Edits to an antibody Fv against a DUF1858 domain-containing protein

The target is a DUF1858 domain-containing protein from Thermococcus onnurineus.

Target sequence: MEVKECDDNLDEIIEDTNVAKLLRAYPQSLEILVKYGFSPLQNPAMRKTLARTVTLRQAKKLLGMSDEKFEKMMEELKKLEKRD

Starting Fv sequence: VH: QVQLVQSGAEVKKPGASVKVSCKASGYTFTNSATHWVRQAPGQGLEWMGTINEYYGITNYAQKFQGRVSMTRDTSTSTVYMELSSLRYEDTAVYYCARVTYTTVYDGGEERLLEFSYWGQGTLVTVSS VL: QSVLTQPASVSGSPGQSITISCTGTSSDVEDDDDVSWYQQHPGKAPKLMIYENSNRPSGVSSRFSGSKSGNTASLTISGLQAEDEADYYCFSFVNPNNYVFGGGTKLTVL

Folding the sequences together gives this model.
């Protein structure tokens, strides 16, 4: 079986994961990100440009997100990861 | 029609700073990012950093961390790049370039048109 | 660390086709990273020729085509003309602090 369909090179969702790469690998992540305050990503232009500029950690800082809220978001995002 | 117009050529001494401006016209300034790319004489293109026009978020190449600062003024649709502690090897043409996007209409898919608009370049010469 | 490797030069005769390669040489440059291509004539700003691996912006001749297989992108120019003589750069976004140009390829039309 080809490995190429497996995540398209995004193996793990971590704080340093770039948002644009996250959205490409896990399109369902958009809904989660918007839920936690990333509403500008609903605009396609912002999504295509802004998402490249930040990791999840940097986005937390930009939005003033508490550690607790950030950890909850990360838990929801990590549920998108697939297992063998 | 989209234009990026940069400030004029500069001659600086080693240790000084330079601030180059890039003024945008013909589009809505706050929808994208502006990048700075330089080219030393006879050399290739070197990415320096980017600034998101709406949020002002900056990302710099590691090589320039601590020496480069990018800012924007949304009221004048202008982006600035300042490079400090200039060295002889900073002699180059400095370009601003703007990322845009479009919808490829055969399915409504959005596509990122990387650097589709470039300024004319600003020669910065570092000389004693 | 992140590098896009291009041949330093390529050449072809008018009417021929040539291909310029661009290969990622580190684990940071991945199969799904999109590549764009820029043409630069002496003394001028670069011009976008190909974006997202294979798409042409409005106003770019259909003689220019792009493709990508694995970590190698290719720019193919068919029906070479004298004005195609220029430097060509590939480019890719790797991460927020790392946008990478290839070293550039000088195309000579003989």
């Amino acid at each position: 079986m080809e490995v190429k369909e497996c995540d398209d090179n995004l193996d793990e969702i971590i704080e340093d994961t770039n948002v644009a790469k996250l959205l490409r690998a896990y399109p369902q992540s958009l809904e989660i990100l918007v839920k936690y305050g990333f509403s500008p990503l609903q605009n396609p232009a912002m999504r295509k440009t802004l998402a490249r500029t930040v990791t999840l950690r940097q986005a937390k800082k930009l939005l003033g997100m508490s550690d607790e809220k950030f950890e909850k978001m990360m838990e929801e995002l990590k549920k998108l990861e697939k297992r063998d | 029609q989209v234009q990026l117009v940069q400030s004029g050529a500069e001659v600086k001494k080693p240790g000084a700073s330079v601030k180059v401006s890039c003024k945008a016209s013909g589009y809505t300034f706050t929808n994208s990012a502006t990048h700075w790319v330089r080219q030393a004489p006879g050399q290739g293109l070197e990415w320096m950093g980017t600034i998101n026009e709406y949020y002002g978020i900056t990302n710099y190449a590691q090589k320039f961390q601590g020496r480069v600062s990018m800012t924007r003024d949304t009221s004048t649709s202008t982006v600035y790049m300042e490079l400090s502690s200039l060295r002889y090897e900073d002699t180059a043409v400095y370009y601003c370039a703007r990322v845009t996007y479009t919808t490829v209409y055969d399915g409504g898919e959005e596509r990122l048109l990387e650097f589709s608009y470039w300024g004319q370049g600003t020669l910065v010469t570092v000389s004693s | 660390q992140s590098v896009l490797t291009q041949p330093a030069s390529v050449s072809g005769s008018p009417g021929q086709s040539i291909t310029i390669s661009c290969t990622g040489t580190s684990s940071d440059v991945e199969d799904d990273d999109d590549v764009s291509w820029y043409q630069q004539h002496p003394g001028k700003a670069p011009k976008l020729m190909i974006y997202e691996n294979s798409n042409r912006p409005s106003g770019v001749s259909s003689r220019f085509s792009g493709s990508k297989s694995g970590n190698t992108a290719s720019l193919t120019i068919s029906g070479l003309q004298a004005e195609d003589e220029a430097d060509y750069y590939c480019f890719s976004f790797v991460n927020p602090n790392n946008y990478v140009f290839g070293g550039g390829t000088k195309l000579t039309v003989l």

All structures and effects on binding described here are inferred by computation, and none has been measured.

The first variant, H:S32Q/H:Y54H/L:D31R, is predicted to bind about as tightly as the starting design, which remains the reference, or best design so far. (H: and L: mark the antibody's heavy and light chains, target residues have no prefix, and each chain is numbered sequentially.) In CDR-H2, H:Y54 rests against M46, a contact that histidine does not keep. H:Q32, like the serine, makes no lasting contact, and the light-chain edit trades a marginal approach to N9 for one to R24. The tyrosine's packing seems dispensable, unless the other edits offset its loss.

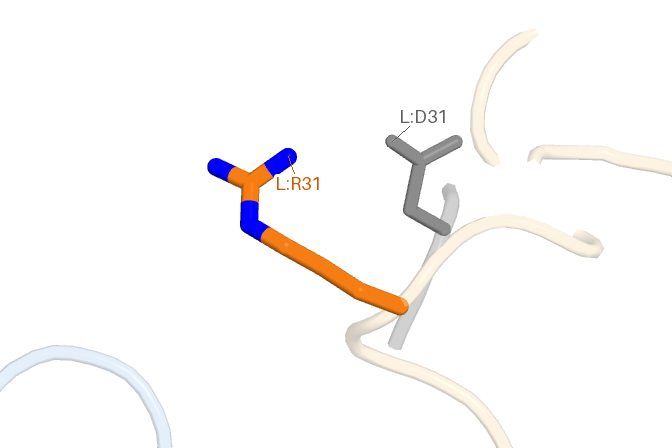
L:D31R, with the old side chain in gray overlaid on the new pose and the new one in orange; target residues, blue in other close-ups, are too distant to appear. Only one of the repeated predictions is pictured each time, with dashes for its possible hydrogen bonds; the text goes by what most predictions agree on, which may be fewer bonds.

L:Y99R, in CDR-L3, is predicted to weaken binding. The tyrosine only grazes R52, whereas the arginine brings a positive charge close to that positively charged residue. Repulsion is the likely cause.

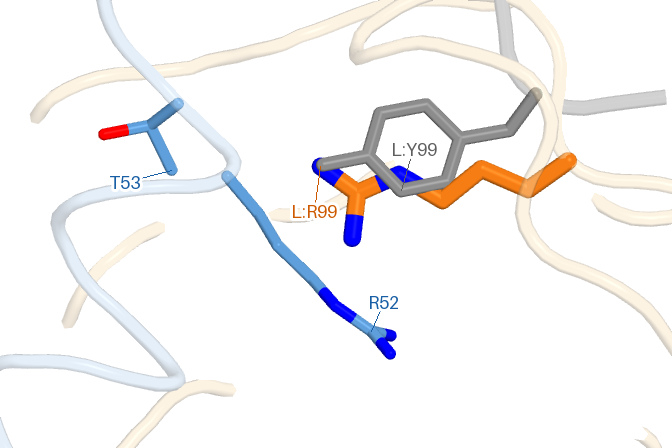
L:Y99R with target residues R52 and T53.

With H:T30S, predicted binding is essentially unchanged. This CDR-H1 threonine brushes M46, and the smaller serine has no persistent contact. So faint an interaction probably contributes little.

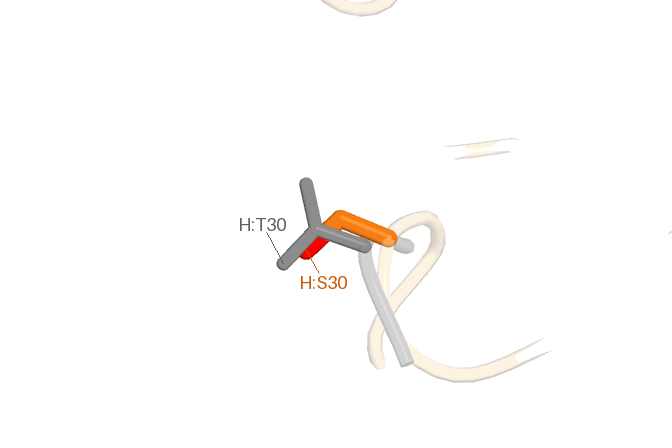
H:T30S, with no target residue near enough to be drawn.

The L:F93G variant is predicted to bind far more weakly. In the reference, this CDR-L3 phenylalanine lies against N18 and R52; with glycine, the antibody cannot be placed reliably on the target. Removing the ring plausibly takes away an important packing surface and may also loosen the loop.

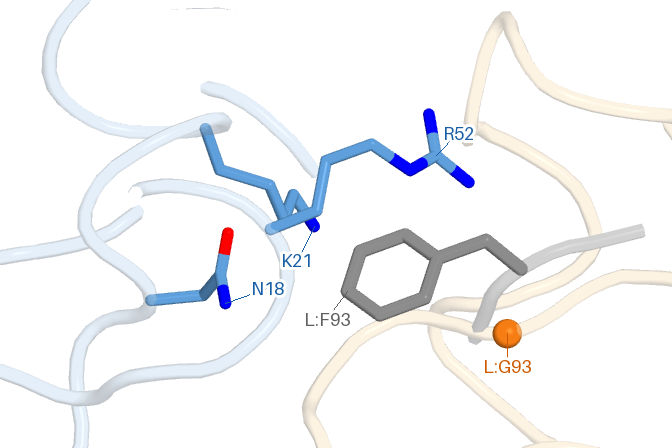
L:F93G with target residues N18, K21 and R52.

H:Y101W leaves predicted binding about where it was. Tyrosine and tryptophan both sit against A45 from CDR-H3, so the larger ring appears to fit without finding a new partner.

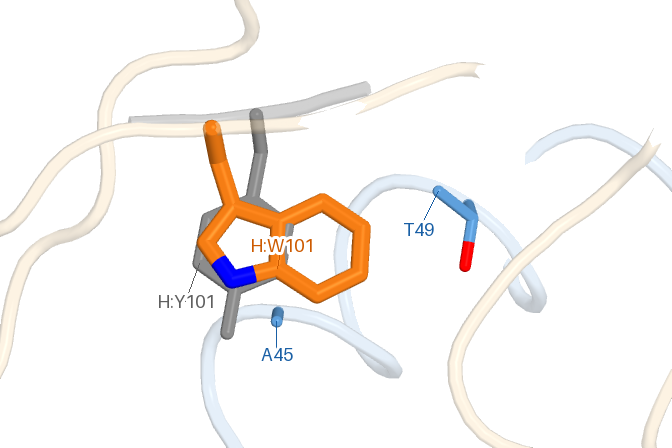
H:Y101W beside target residues A45 and T49.

For H:N52F/H:S116D/L:V94F, the modelled interface deteriorates sharply. Before the edits, H:N52 in CDR-H2 just reaches T49 and L50, H:S116 has no stable contact, and L:V94 in CDR-L3 makes a backbone hydrogen bond with K21. The variant's binding geometry is uncertain, so its contacts cannot show whether an added ring, the added charge or their combination is responsible.

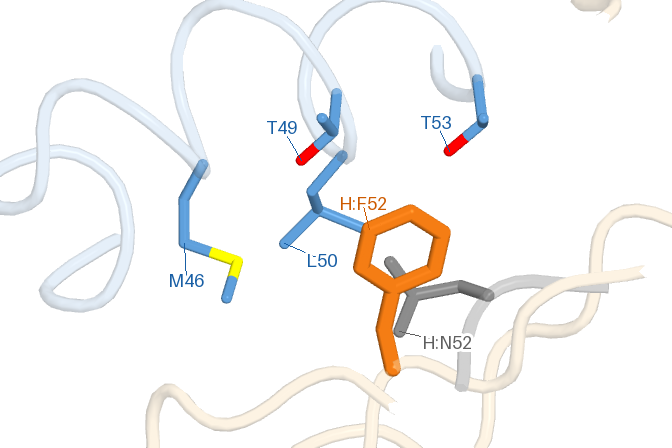
H:N52F with target residues M46, T49, L50 and T53.

H:Y55T/H:Y101N/L:P96I is predicted to impair binding severely. All three original residues provide packing: H:Y55 in CDR-H2 against P40, L50 and L62, H:Y101 against A45, and L:P96 in CDR-L3 against N18 and T53. No dependable complex emerges for the variant. Lost aromatic surface and lost proline rigidity are both plausible causes, but they cannot be separated.

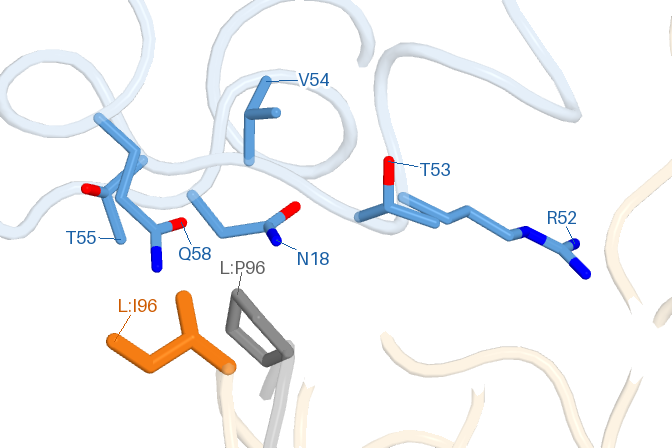
L:P96I with target residues N18, R52, T53, V54, T55 and Q58.

Predicted binding of H:N59R/H:Y101Q/L:E30V is much weaker. In the reference, H:N59 in CDR-H2 lies against the target's loop residue T53 and hydrogen-bonds to its backbone. H:Y101 covers A45, and L:E30 in CDR-L1 skims N9 and K21. The new contacts are too uncertain to read, and no single edit can be blamed.

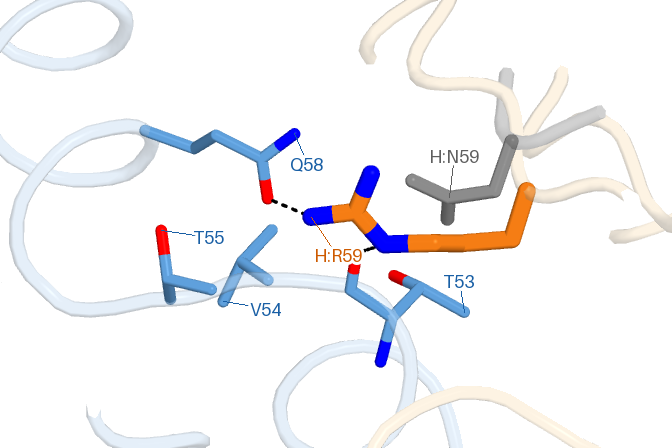
H:N59R near target residues T53, V54, T55 and Q58.

H:N59Y alone is predicted to weaken binding. The variant has no well-defined placement, so the fate of the hydrogen bond to T53 is unknown. A compact amide is well suited to pairing with a loop backbone, and the much longer tyrosine probably cannot reproduce that geometry.

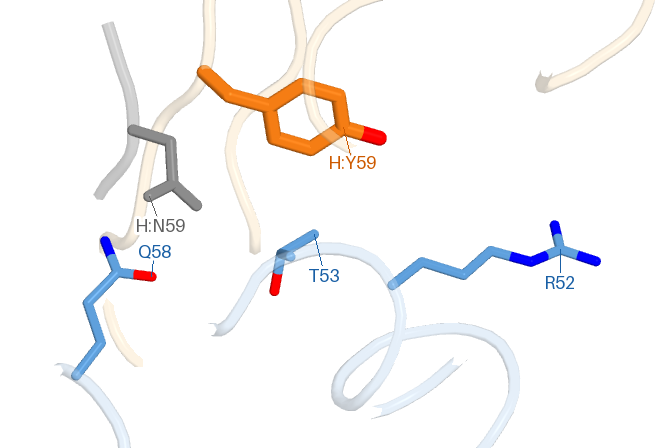
H:N59Y with target residues R52, T53 and Q58.

On its own, H:S32Q has no appreciable effect on predicted binding. The longer glutamine just reaches T49 from CDR-H1, where serine has no regular partner, and L:F93 gains contact with K21. These additions bring no clear advantage, and the starting design remains the reference.

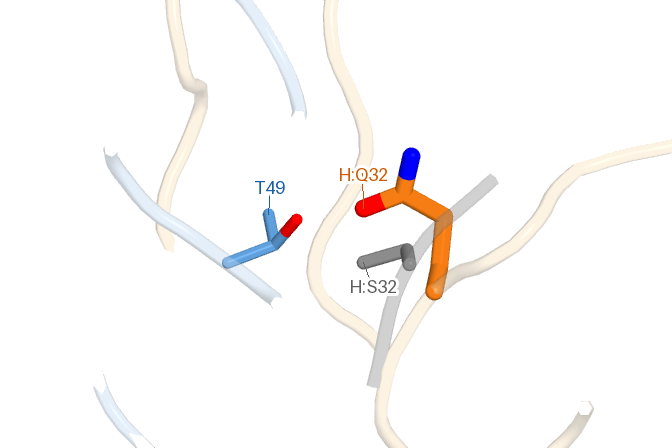
H:S32Q beside target residue T49.

The H:Y55I/H:I57A/L:V94A variant is predicted to bind much more weakly. In the reference, H:Y55 and H:I57 together cover a nonpolar patch formed by P40, L50, V54 and L62, while L:V94 makes its backbone hydrogen bond with K21. All three replacements are smaller, so the antibody may no longer fill the space against the target. Its position is too poorly defined to confirm this or to single out an edit.

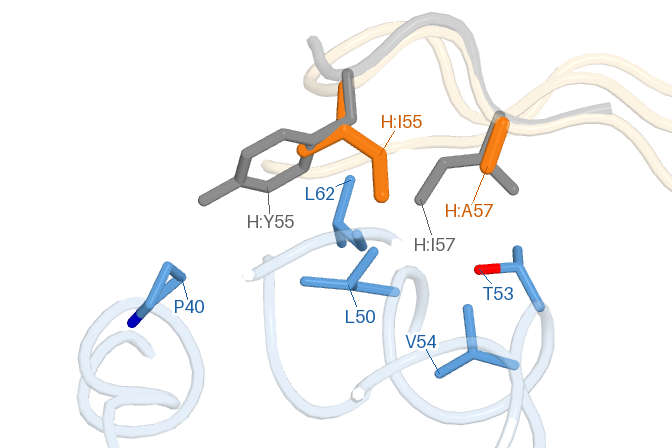
H:Y55I and H:I57A, overlaid on the reference pose, with target residues P40, L50, T53, V54 and L62.

L:F93R is predicted to impair binding. The ring that meets N18 and R52 gives way to a flexible, positively charged side chain, and no trustworthy arrangement of the complex results. Together with the glycine variant, this suggests that the site needs the ring's flat, nonpolar surface rather than bulk alone. Repulsion from R52 may also contribute.

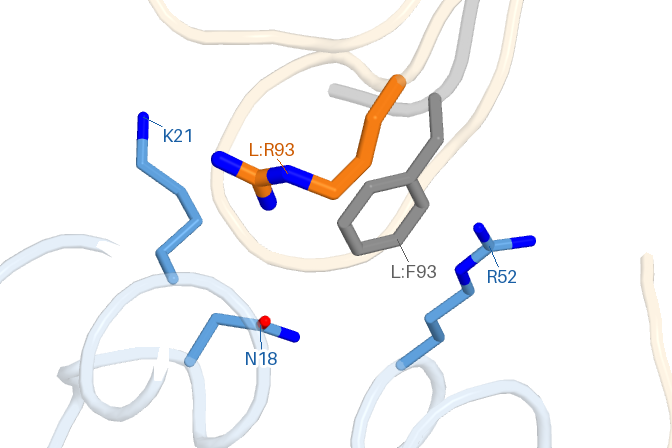
L:F93R with target residues N18, K21 and R52.

The L:E30D variant is predicted to bind much as the reference does. Aspartate keeps the negative charge but is shorter, and the glancing contacts with N9 and K21 disappear. L:F93 again picks up K21, with no net benefit.

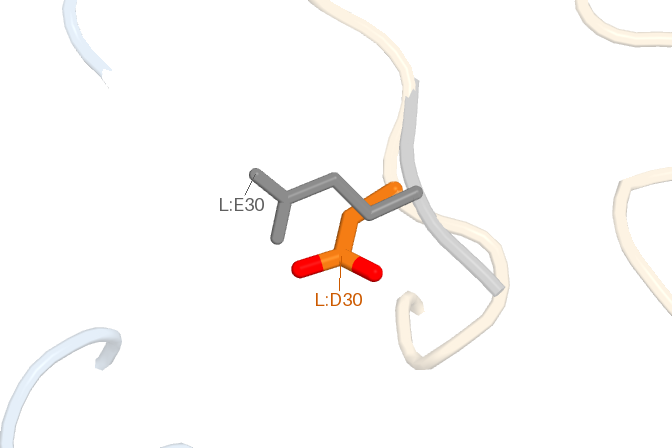
L:E30D, with the reference overlaid on the new pose and no target residue close enough to appear.

H:E110V, in CDR-H3, is predicted to strengthen binding greatly, and this variant becomes the reference. The glutamate lies against P44 and makes a backbone hydrogen bond with K48. Valine keeps both interactions and also meets A45. Proline and alanine form a nonpolar stretch of target helix, which probably suits a compact hydrophobic side chain better than a carboxylate. The antibody also shifts on the target: H:N31 gains a backbone hydrogen bond with T49, and L:F93 reaches K21. Some of the benefit may therefore arise away from the edited residue.

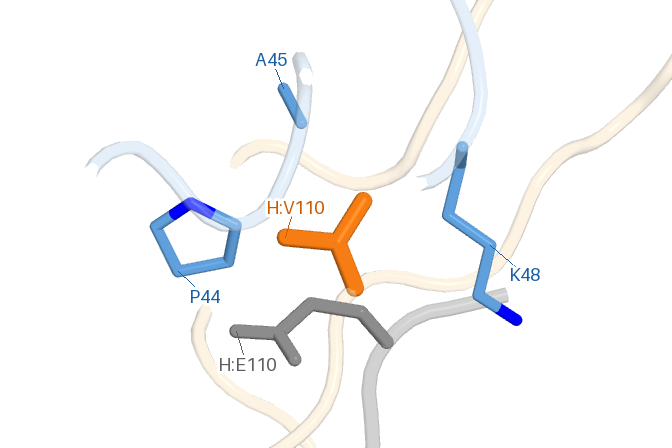
H:E110V with target residues P44, A45 and K48.

With H:A33L/H:N52F/L:N98T added to this reference, the modelled interface improves further, and all three edits are carried forward. In CDR-H1, H:L33 rests on T49, whereas alanine has no lasting contact. H:F52 lies against M46, T49 and L50, replacing an asparagine that only skims L50 and T53. Neither residue at L:98 engages the target consistently. The antibody moves again, with H:V110 gaining packing against K48 and H:L112 losing it. Fuller nonpolar coverage of the helix is a plausible explanation, although no edit is tested alone. H:N52F also appears in the unfavorable H:N52F/H:S116D/L:V94F variant, so the accompanying residues evidently matter.

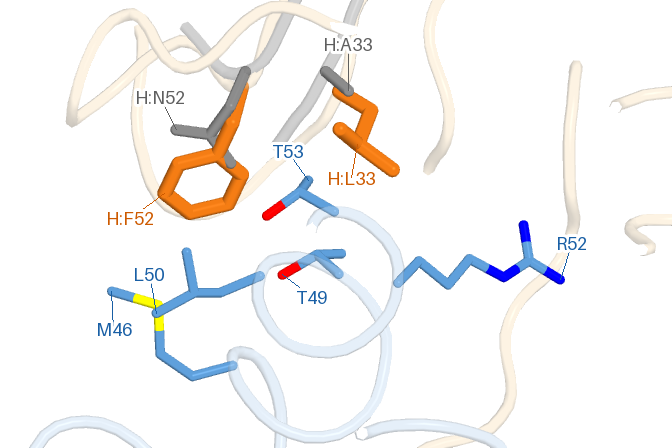
H:N52F and H:A33L with target residues M46, T49, L50, R52 and T53.

Relative to the updated reference, H:N31L/H:L33Y/H:N59T is predicted to bind far more weakly. H:N31 in CDR-H1 touches M46 and makes the backbone hydrogen bond with T49, whereas leucine meets P40 instead. H:Y33 keeps T49 and adds M46, and H:T59 stays against T53 but lacks the hydrogen bond. As the antibody repositions, H:Y55 gains P40, H:I57 gains L50 and H:L112 gains P44, but H:V110 loses its packing against P44, A45 and K48. The new contacts apparently cannot make up for two lost hydrogen bonds and the displaced valine, though each edit's share is unknown.

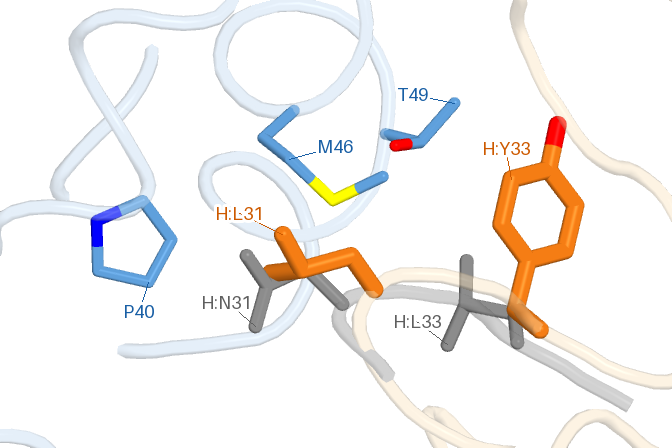
H:N31L and H:L33Y, with the reference overlaid on the new pose, beside target residues P40, M46 and T49.

For H:Y55G/H:Y101V/H:L112Y, predicted binding is weaker, and the reference stands. Glycine at H:55 gives up the tyrosine's packing against L50 and only grazes L62. In CDR-H3, H:V101 keeps T49 but trades A45 for K48, and H:Y112 meets P44 and K48 in place of the leucine's partner, R52. In the altered pose, H:L33 moves from T49 to T53 and H:Y54 gains P40 and L50, while H:N59 and H:V110 lose their packing against T53 and P44, respectively. The rearranged surfaces presumably fit less well, but the contacts do not identify a single cause.

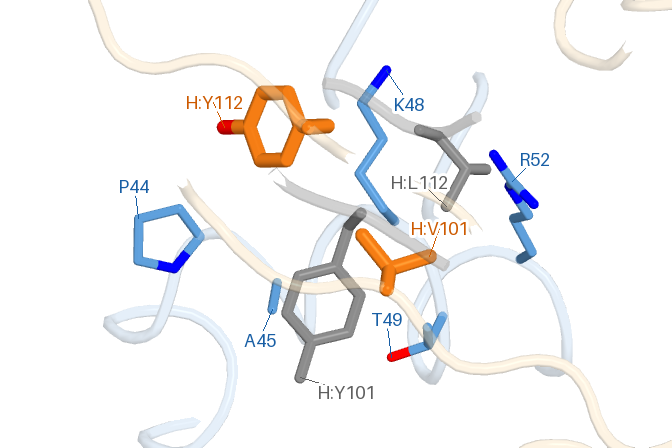
H:Y101V and H:L112Y with target residues P44, A45, K48, T49 and R52.

The best design overall is H:A33L/H:N52F/H:E110V/L:N98T. It is predicted to bind far more tightly than the starting design, and its interface is modelled with confidence.

Final Fv sequence: VH: QVQLVQSGAEVKKPGASVKVSCKASGYTFTNSLTHWVRQAPGQGLEWMGTIFEYYGITNYAQKFQGRVSMTRDTSTSTVYMELSSLRYEDTAVYYCARVTYTTVYDGGEVRLLEFSYWGQGTLVTVSS VL: QSVLTQPASVSGSPGQSITISCTGTSSDVEDDDDVSWYQQHPGKAPKLMIYENSNRPSGVSSRFSGSKSGNTASLTISGLQAEDEADYYCFSFVNPNTYVFGGGTKLTVL

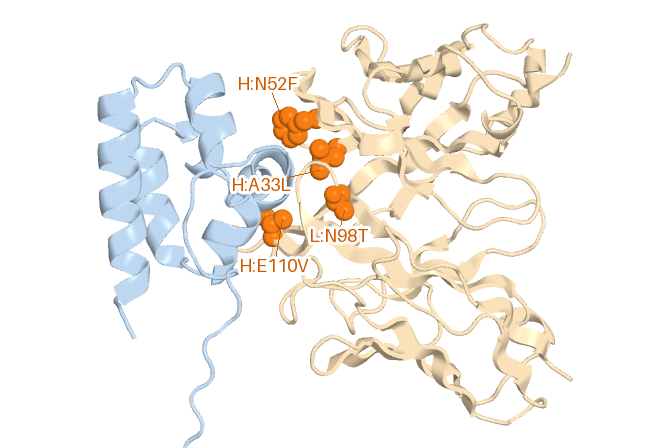
The final complex, with the target in pale blue, the Fv in pale orange and the side chains that differ from the start as orange spheres.

The predictions favor a binder that covers the target's helical stretch from P44 to L50 with nonpolar side chains. The clearest case is valine in place of glutamate at H:110, against P44, A45 and K48. H:L33 and H:F52 extend the coverage across M46, T49 and L50, although their support comes from a combined variant, and either tyrosine or tryptophan serves at H:101. Nearby, H:Y55 and H:I57 supply sizable side chains against L50 and L62, and H:N31 makes a backbone hydrogen bond with T49. Asparagine is favored at H:59, where it pairs with the T53 backbone.

Around the basic residues K21, R24 and R52, the predictions favor an aromatic ring at L:93 with acidic side chains nearby. In the final model, L:E30 and L:D33 form salt bridges with K21 and R24, and H:E114 forms one with R52, while H:L112 lies against R52 and L:P96 against N18, T53 and V54. The changes to avoid are placing positive charge near R52, removing the L:F93 ring, replacing H:N59 and shrinking several packing residues at once. Conservative edits at the rim, such as H:T30S, are expected to make little difference.